Engineer: The surface our nanobody covers is a mostly helical patch, with a short adjoining loop, on an RNA polymerase sigma-70 region 2 domain-containing protein from the FCB group.

The target sequence is: MDTVSRGVLLNLELHDAQLVSAVLAGDRSAYDVLRRRYKNLVYGVALSLIEGFDDAESAAQESFVQAYLTLDRLENPDRFGAWVNGICCNISRM

The starting nanobody is: QVKLEESGGGLVQAGRSLRLSCAASEHLDNFGLIGWFRQAPGKERESVAVIRWRIDSTSYADSVKGRFTISRDNAKKTLYLQMNSLKPEDTAVYYCAAFSRSSRGEFSWGQGTQVTVSS

Folding the sequences together gives this model.
């Protein structure tokens, strides 16, 4: 198993805190795991607050972008899901 | 746990109609959102039609507007999808799903009902 394949398999089984740490250390593939893990939850938040499926999807995508850019501000890495939901609520109310 | 059970799927000719039902174990207005989603083979699940109680709105995917109608019977805890003028492109597994914004927010999903539209 090469290093890239092993890294992907390990990331899929990791808890949120481990994934957050990996992203902060430069492993961008760990963020793809976090996005996939929480995309339906974040989209559900946006969809409940925003009329229009395209606008709700855009708000959900923007939420993950903002979460990535400010990831170092996450105080409890185990709470990534709740944190990105909060970002989505703020964006969706605009 | 919320339970959702779809029924009414089947094989129909293009141009015909079907009505899907979703029986819920709770009152429908307990959710922030409830609606219909579908997944065609090899594609990601997509939103078809939703009702939102928080902002009192209903939305449809562009591909189904004017052909599909979402409705509800709160007394029977049942969500409906009336699907008219069906096209082969509507072929998918249709899911009823509800979203709650309580504690962590999550979708509850039904098992799905297959809709197949033949030309």
């Amino acid at each position: 198993m090469d290093t890239v394949s092993r890294g992907v398999l390990l990331n899929l089984e990791l808890h949120d805190a481990q994934l957050v740490s990996a992203v902060l250390a430069g492993d961008r593939s760990a963020y793809d795991v976090l996005r996939r893990r929480y995309k339906n939850l974040v989209y559900g938040v946006a969809l409940s607050l925003i009329e229009g499926f395209d606008d709700a999807e855009s708000a959900a995508q923007e939420s993950f972008v903002q979460a990535y850019l400010t990831l170092d501000r996450l105080e409890n890495p185990d709470r990534f899901g709740a944190w990105v939901n909060g970002i989505c609520c703020n964006i969706s109310r605009m | 746990q919320v339970k959702l059970e779809e029924s009414g799927g089947g094989l129909v000719q293009a141009g015909r109609s079907l009505r899907l039902s979703c029986a819920a174990s709770e009152h429908l207005d307990n959710f922030g959102l409830i609606g219909w989603f579908r997944q065609a083979p090899g594609k990601e699940r997509e939103s078809v039609a939703v009702i939102r109680w928080r902002i009192d709105s209903t939305s449809y995917a562009d591909s189904v507007k004017g052909r599909f109608t979402i409705s509800r019977d709160n007394a029977k805890k049942t969500l409906y999808l009336q699907m008219n003028s069906l096209k082969p492109e509507d072929t998918a597994v249709y899911y009823c799903a509800a979203f709650s914004r309580s504690s962590r927010g999550e979708f509850s999903w039904g098992q799905g009902t297959q809709v197949t539209v033949s030309s």

Analyst: Residues are numbered sequentially along each chain, not by an antibody scheme. Every structure and outcome here is a computed prediction, with nothing measured.

Engineer: The first mutant pairs I55V in the binder's CDR2 with F99L in CDR3. I55 rests against target L49, and F99 against target G44 and V45. What happens?

Analyst: The modelled interaction gets much weaker, and no reliable pose emerges. Glycine leaves an exposed spot on a helix that a flat ring can cover, perhaps better than leucine, though trimming I55 could also contribute.

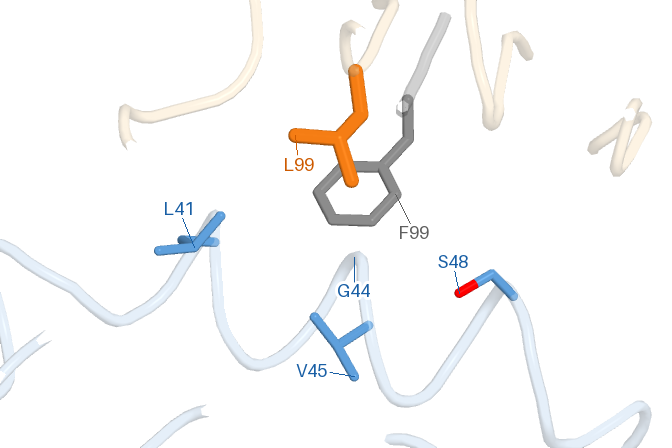
Binder replacement F99L near target L41, G44, V45 and S48, with the old side chain gray, the new one orange and target residues blue. In every panel, a dashed line is a polar contact in that particular model; only those that persist from model to model count as bonds in the text.

Engineer: What about R52N with R54D? Binder R52 hydrogen-bonds to the backbone of target L47 and I50 and touches S48 and E51. R54 lies against target L49, near the like-charged R93.

Analyst: Binding is predicted to weaken sharply, leaving the placement uncertain. Asparagine probably lacks the reach for arginine's backbone bonds, and any charge relief from D54 fails to rescue the pair.

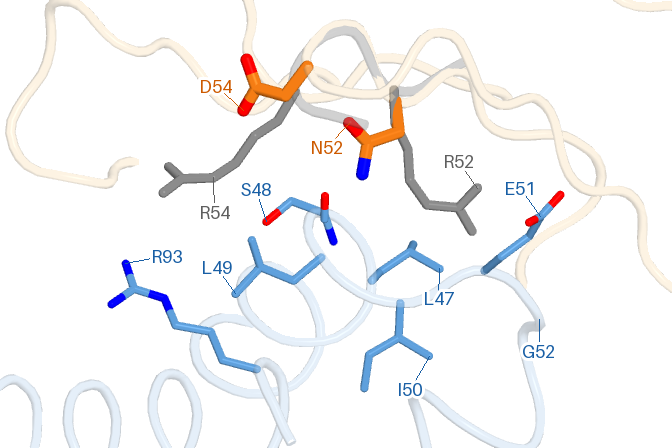
R52N and R54D laid onto the earlier pose, beside target L47 through G52 and R93.

Engineer: And R104K with G105L in CDR3? Both original residues graze target L41, and R104 also brushes N85.

Analyst: That weakens the modelled interaction, with no dependable pose. Such faint contacts explain little, although replacing a flexible glycine might disturb the loop.

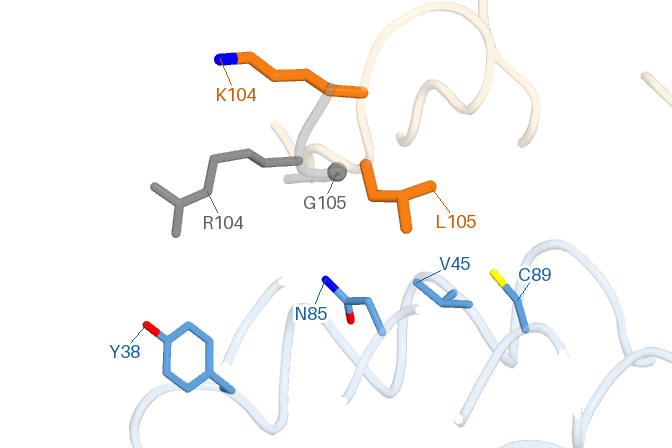
G105L and R104K with target Y38, V45, N85 and C89.

Engineer: Suppose L33V in CDR1 accompanies R104S. Binder L33 sits against target L47 and S48, while R104 has only those light contacts.

Analyst: The modelled interaction is weaker, and the binder's position is unclear. Valine may be too short to reach the helix, but its effect cannot be separated from that of R104S.

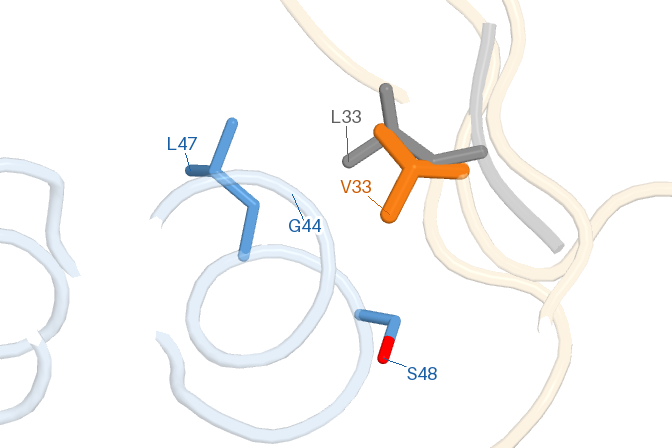
L33V with target G44, L47 and S48.

Engineer: How do G105V and F107I fare? Binder G105 skims target L41, and F107 covers target N40 and G44.

Analyst: They give a far weaker modelled interaction and no trustworthy pose. Isoleucine keeps the hydrophobicity but loses the flat face, which may matter over a glycine. Valine might also constrain the loop.

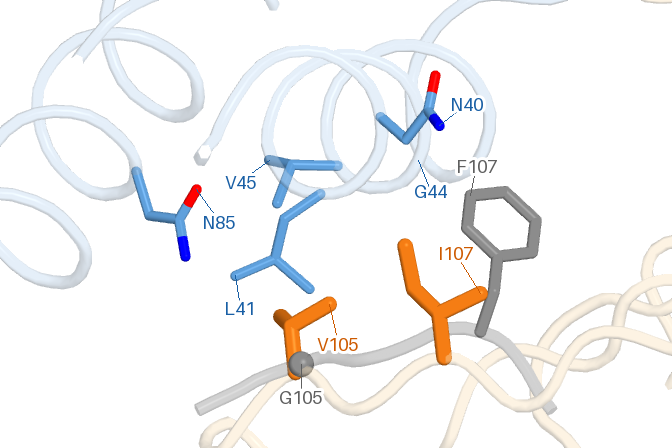
F107I and G105V with target N40, L41, G44, V45 and N85.

Engineer: Now take R54E and S59A. Binder R54 touches target L49 near R93, and S59 meets target F53.

Analyst: Predicted binding weakens, and the complex is not reliably placed. An acid near target R93 looks attractive, yet neither acidic mutant has helped. Losing the S59 hydroxyl could also be responsible here.

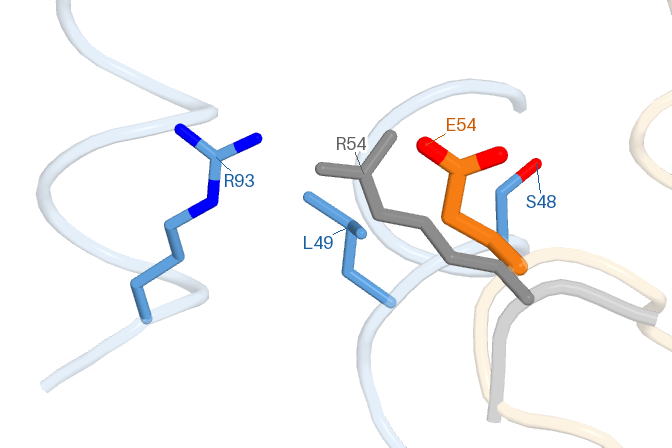
R54E with target S48, L49 and R93.

Engineer: What follows from V50F with F99G? Binder V50 contacts target F53, and F99 lies over target G44 and V45.

Analyst: A large weakening of the modelled interaction follows, without a credible pose. Glycine removes the ring from the helix, while a new ring at binder position 50 may crowd target F53.

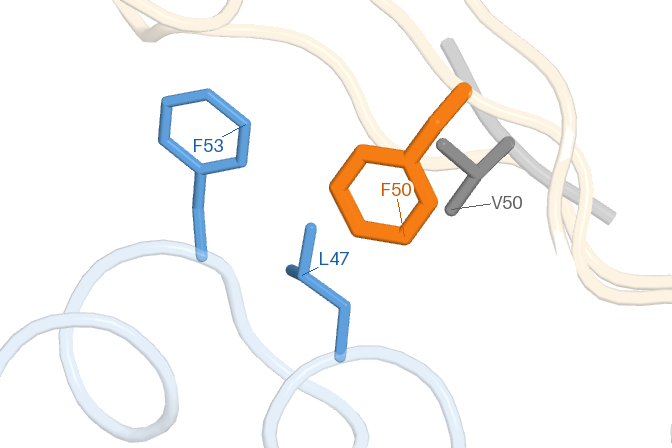
V50F with target L47 and F53.

Engineer: Consider R52E with F107Q, replacing the arginine that bonds to the target backbone and the ring on target N40 and G44.

Analyst: The modelled interaction becomes much weaker, and the pose is unresolved. Glutamate cannot donate hydrogen bonds to backbone carbonyls and may repel target E51. Glutamine also gives up the aromatic surface.

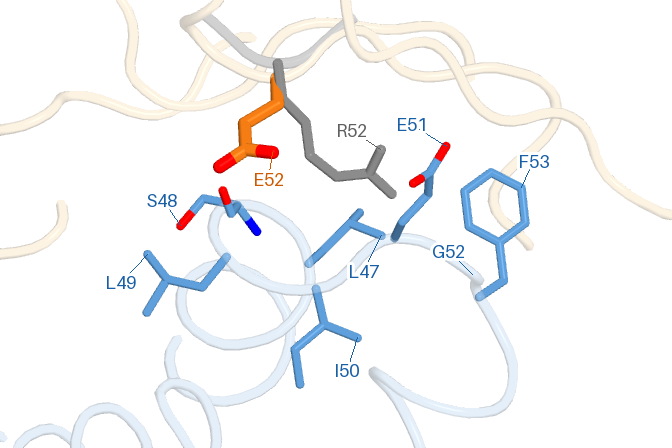
R52E laid onto the earlier pose, beside target L47 through F53.

Engineer: What about N30S with S59D? Binder N30 has no consistent partner on the target, and S59 touches target F53.

Analyst: The modelled interaction gets stronger, so this becomes the working design. D59 keeps the F53 contact and adds a hydrogen bond to the backbone of target G52. A carboxylate suits an exposed backbone NH, making that a plausible cause. S30 still makes no lasting contact, though an indirect contribution is possible.

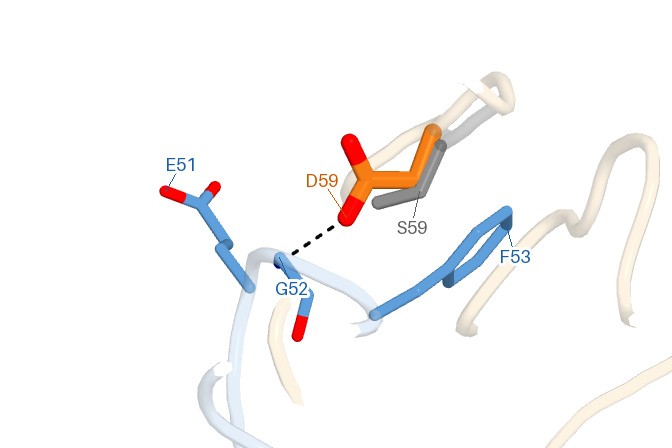
S59D with target E51, G52 and F53.

Engineer: On that working design, what do V50G and F99Y do? The old residues meet target F53 and the G44–V45 patch, respectively.

Analyst: Predicted binding is far weaker, with no settled pose. Tyrosine retains the ring, but its hydroxyl may fit poorly, and glycine at 50 removes a hydrophobic contact. Either could account for it.

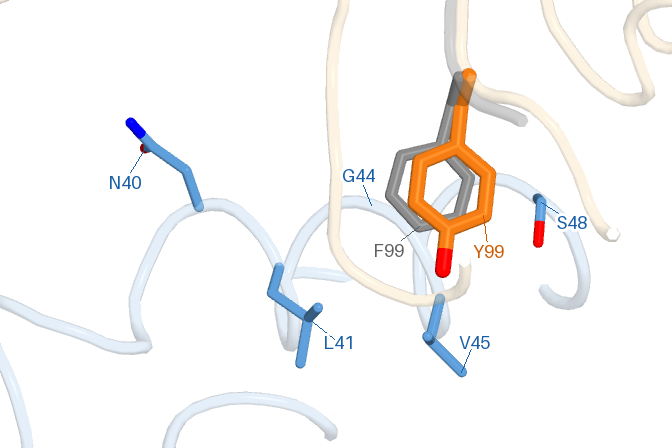
F99Y laid onto the earlier pose, beside target N40, L41, G44, V45 and S48.

Engineer: And G32S with L33F in CDR1? Binder G32 grazes target S48, while L33 rests on target L47 and S48.

Analyst: This pair strengthens the modelled interaction and joins the working design. F33 reaches target G44 as well as L47 and S48, while S32 still only grazes S48. Binder F37 loses its contact with target L47, and R52 its contact with S48. The broader ring probably covers the helix better, although it is not tested alone.

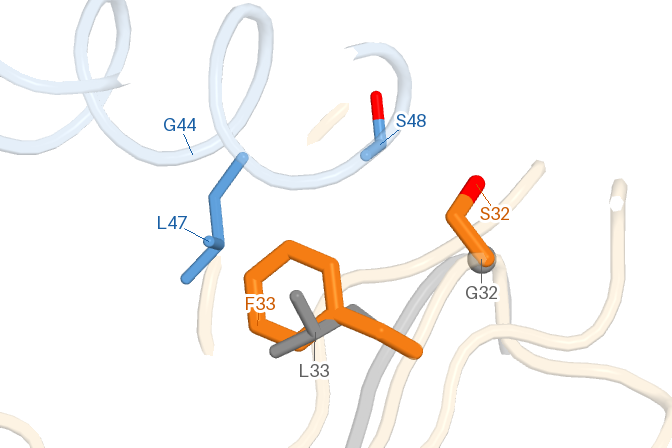
L33F and G32S with target G44, L47 and S48.

Engineer: What if we combine R52F and F99V? Binder R52 touches target L47 and bonds to the L47 and I50 backbone. F99 now contacts target L41, G44 and V45.

Analyst: The modelled interaction weakens greatly, and no convincing pose remains. Phenylalanine cannot supply arginine's hydrogen bonds, and valine probably covers too little of the helix.

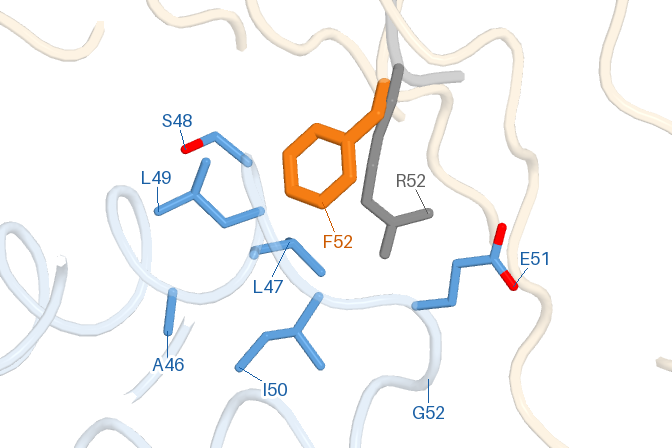
R52F laid onto the earlier pose, beside target A46 through G52.

Engineer: Suppose we revert two positions with F33L and D59S. Binder F33 spans target G44, L47 and S48, and D59 touches target F53 and bonds to the G52 backbone.

Analyst: The result is a much weaker modelled interaction. L33 no longer reaches G44, and S59 bonds to the backbone of target E51 instead, still touching F53. Binder F37 and R52 regain their lost contacts without making up the difference. Since S30 and S32 remain, this points to F33, D59 or both as important.

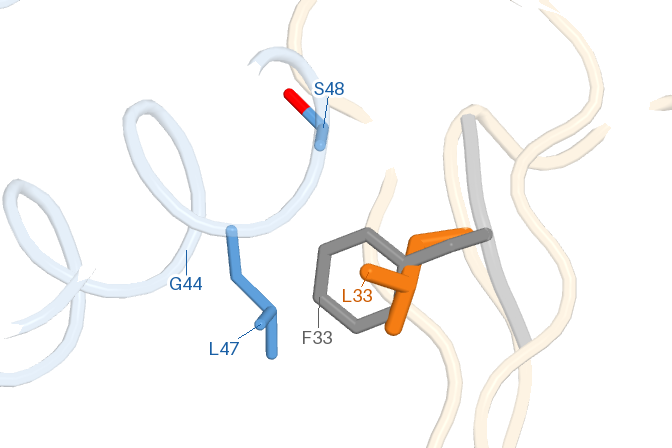
F33L with target G44, L47 and S48.

Engineer: How about G105T and E106G? Both binder residues only brush target L41.

Analyst: The modelled interaction is essentially unchanged, so the working design stays as it is. Both new residues still just brush L41, consistent with a tolerant edge of the interface.

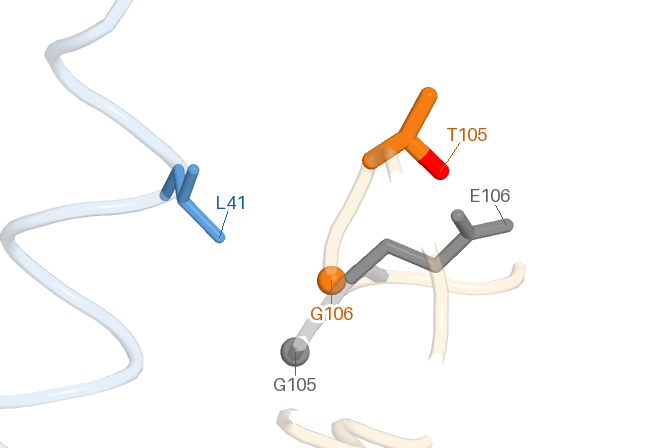
G105T and E106G near target L41, with the old binder laid onto the new pose.

Engineer: And R54V with D59Q? Binder R54 leans on target L49, while D59 meets target F53 and the G52 backbone.

Analyst: Predicted binding falls off steeply. Yet V54 still touches L49, Q59 keeps both the backbone bond and the F53 contact, and binder F37 regains target L47. The contacts do not explain the loss, though aspartate's charge or shorter length may matter.

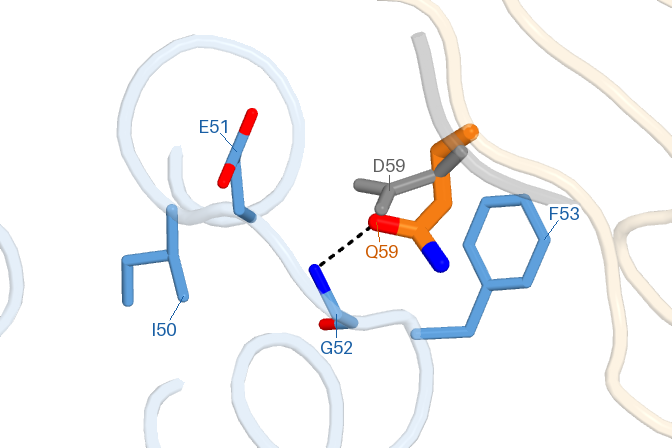
D59Q with target I50, E51, G52 and F53.

Engineer: What does L28F do alongside G105T? Binder L28 in CDR1 makes no regular contact with the target, and G105 skims target L41.

Analyst: Together they make the modelled interaction stronger, and both enter the working design. T105 lightly touches target L41, V45 and N85, F28 has no stable partner, and binder R54 loses target L49. G105T made no difference when paired with E106G, so F28 may shape CDR1, or E106G may have masked a benefit. The contacts cannot decide.

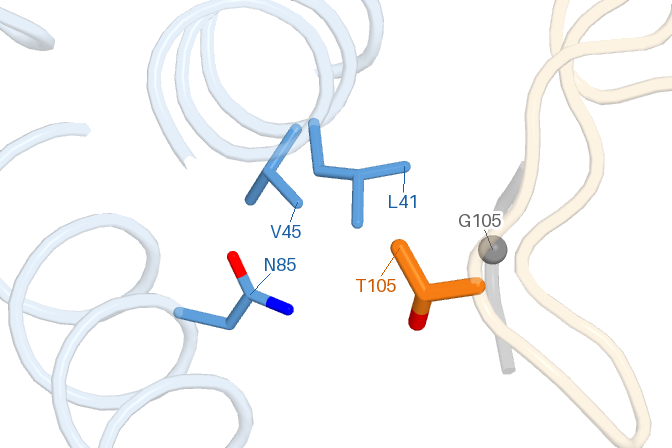
G105T with target L41, V45 and N85.

Engineer: What about S57Q with F99L? Binder S57 lies against target E51, and F99 against target G44 and V45.

Analyst: The modelled interaction is far weaker, and the pose becomes doubtful. F99L has now fared badly with two different partners, which suggests the ring matters, although glutamine could also crowd target E51.

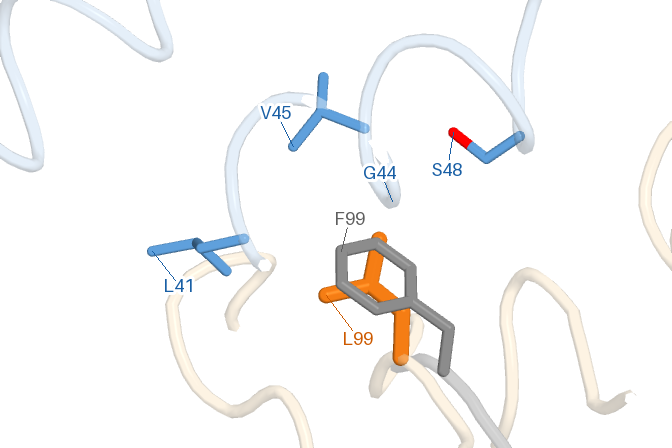
F99L with target L41, G44, V45 and S48.

Engineer: Take W53I and I55G in CDR2. Binder W53 has no persistent target contact, and I55 by now only grazes target S48, L49 and E51.

Analyst: Here the modelled interaction gets stronger, and the working design takes both. Neither new residue holds a contact with the target, so contacts offer no explanation. Less bulk and more flexibility might help CDR2 settle.

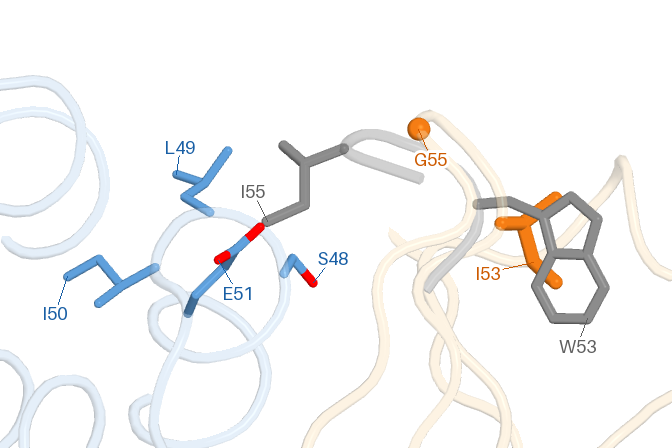
I55G and W53I with target S48, L49, I50 and E51.

Engineer: And S32V with F107M? Binder S32 brushes target S48, and F107 covers target N40 and G44.

Analyst: Predicted binding gets much weaker. V32 makes fuller contact with S48, but M107 keeps only G44. Elsewhere, binder V50 loses target L47, D59 loses its side contact with target E51, and R101 loses target V45. Losing the ring, adding bulk at 32, or both may shift the binder.

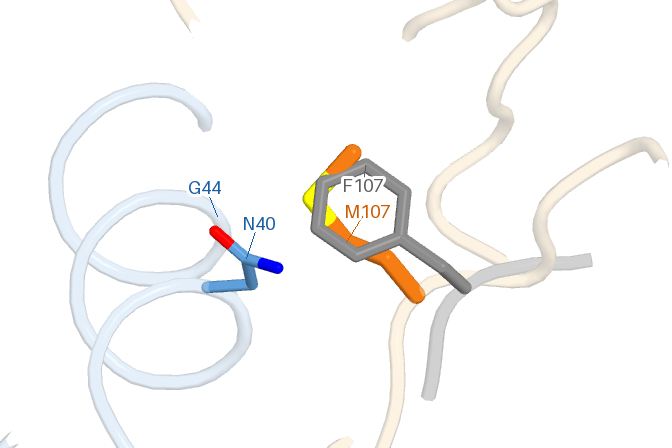
F107M with target N40 and G44.

Engineer: Which design comes out best overall?

Analyst: The working design carrying L28F, N30S, G32S, L33F, W53I, I55G, S59D and G105T. Its modelled interaction is much stronger than the starting one, and its interface is predicted with confidence.

Its sequence is: QVKLEESGGGLVQAGRSLRLSCAASEHFDSFSFIGWFRQAPGKERESVAVIRIRGDSTDYADSVKGRFTISRDNAKKTLYLQMNSLKPEDTAVYYCAAFSRSSRTEFSWGQGTQVTVSS

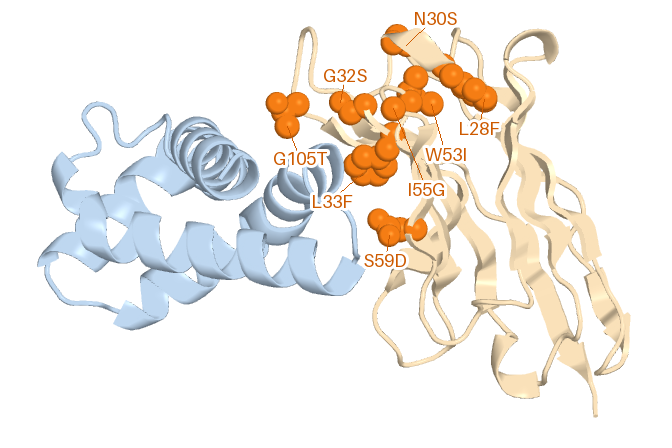
The whole final complex, with the target pale blue, the binder pale orange and side chains that differ from the start as orange spheres.

Engineer: So what does this target want from a binder?

Analyst: The predictions favor phenylalanines around target G44. Binder F33 extends to target L47 and S48, F99 to V45, and F107 to N40. At the target's loop they favor a long hydrogen-bond donor, binder R52, for the L47 and I50 backbone, and a short acidic acceptor, D59, for the G52 backbone.

Compact side chains complete the modelled interface. Binder V50 and A61 meet target F53, binder S47 hydrogen-bonds to target Y43, and binder S57 hydrogen-bonds to target E51. Gains can also come with changes at the edges of CDR1 and CDR2 that make no direct contact.

The predictions argue against replacing the three rings or R52, against a ring or glycine at binder position 50, and against serine or glutamine in place of D59. They give no support to placing an acid at binder position 54 just because target R93 is near. Since every replacement comes with a partner, these preferences are inferences, firmest for F99, F107 and R52, where several different mutants agree.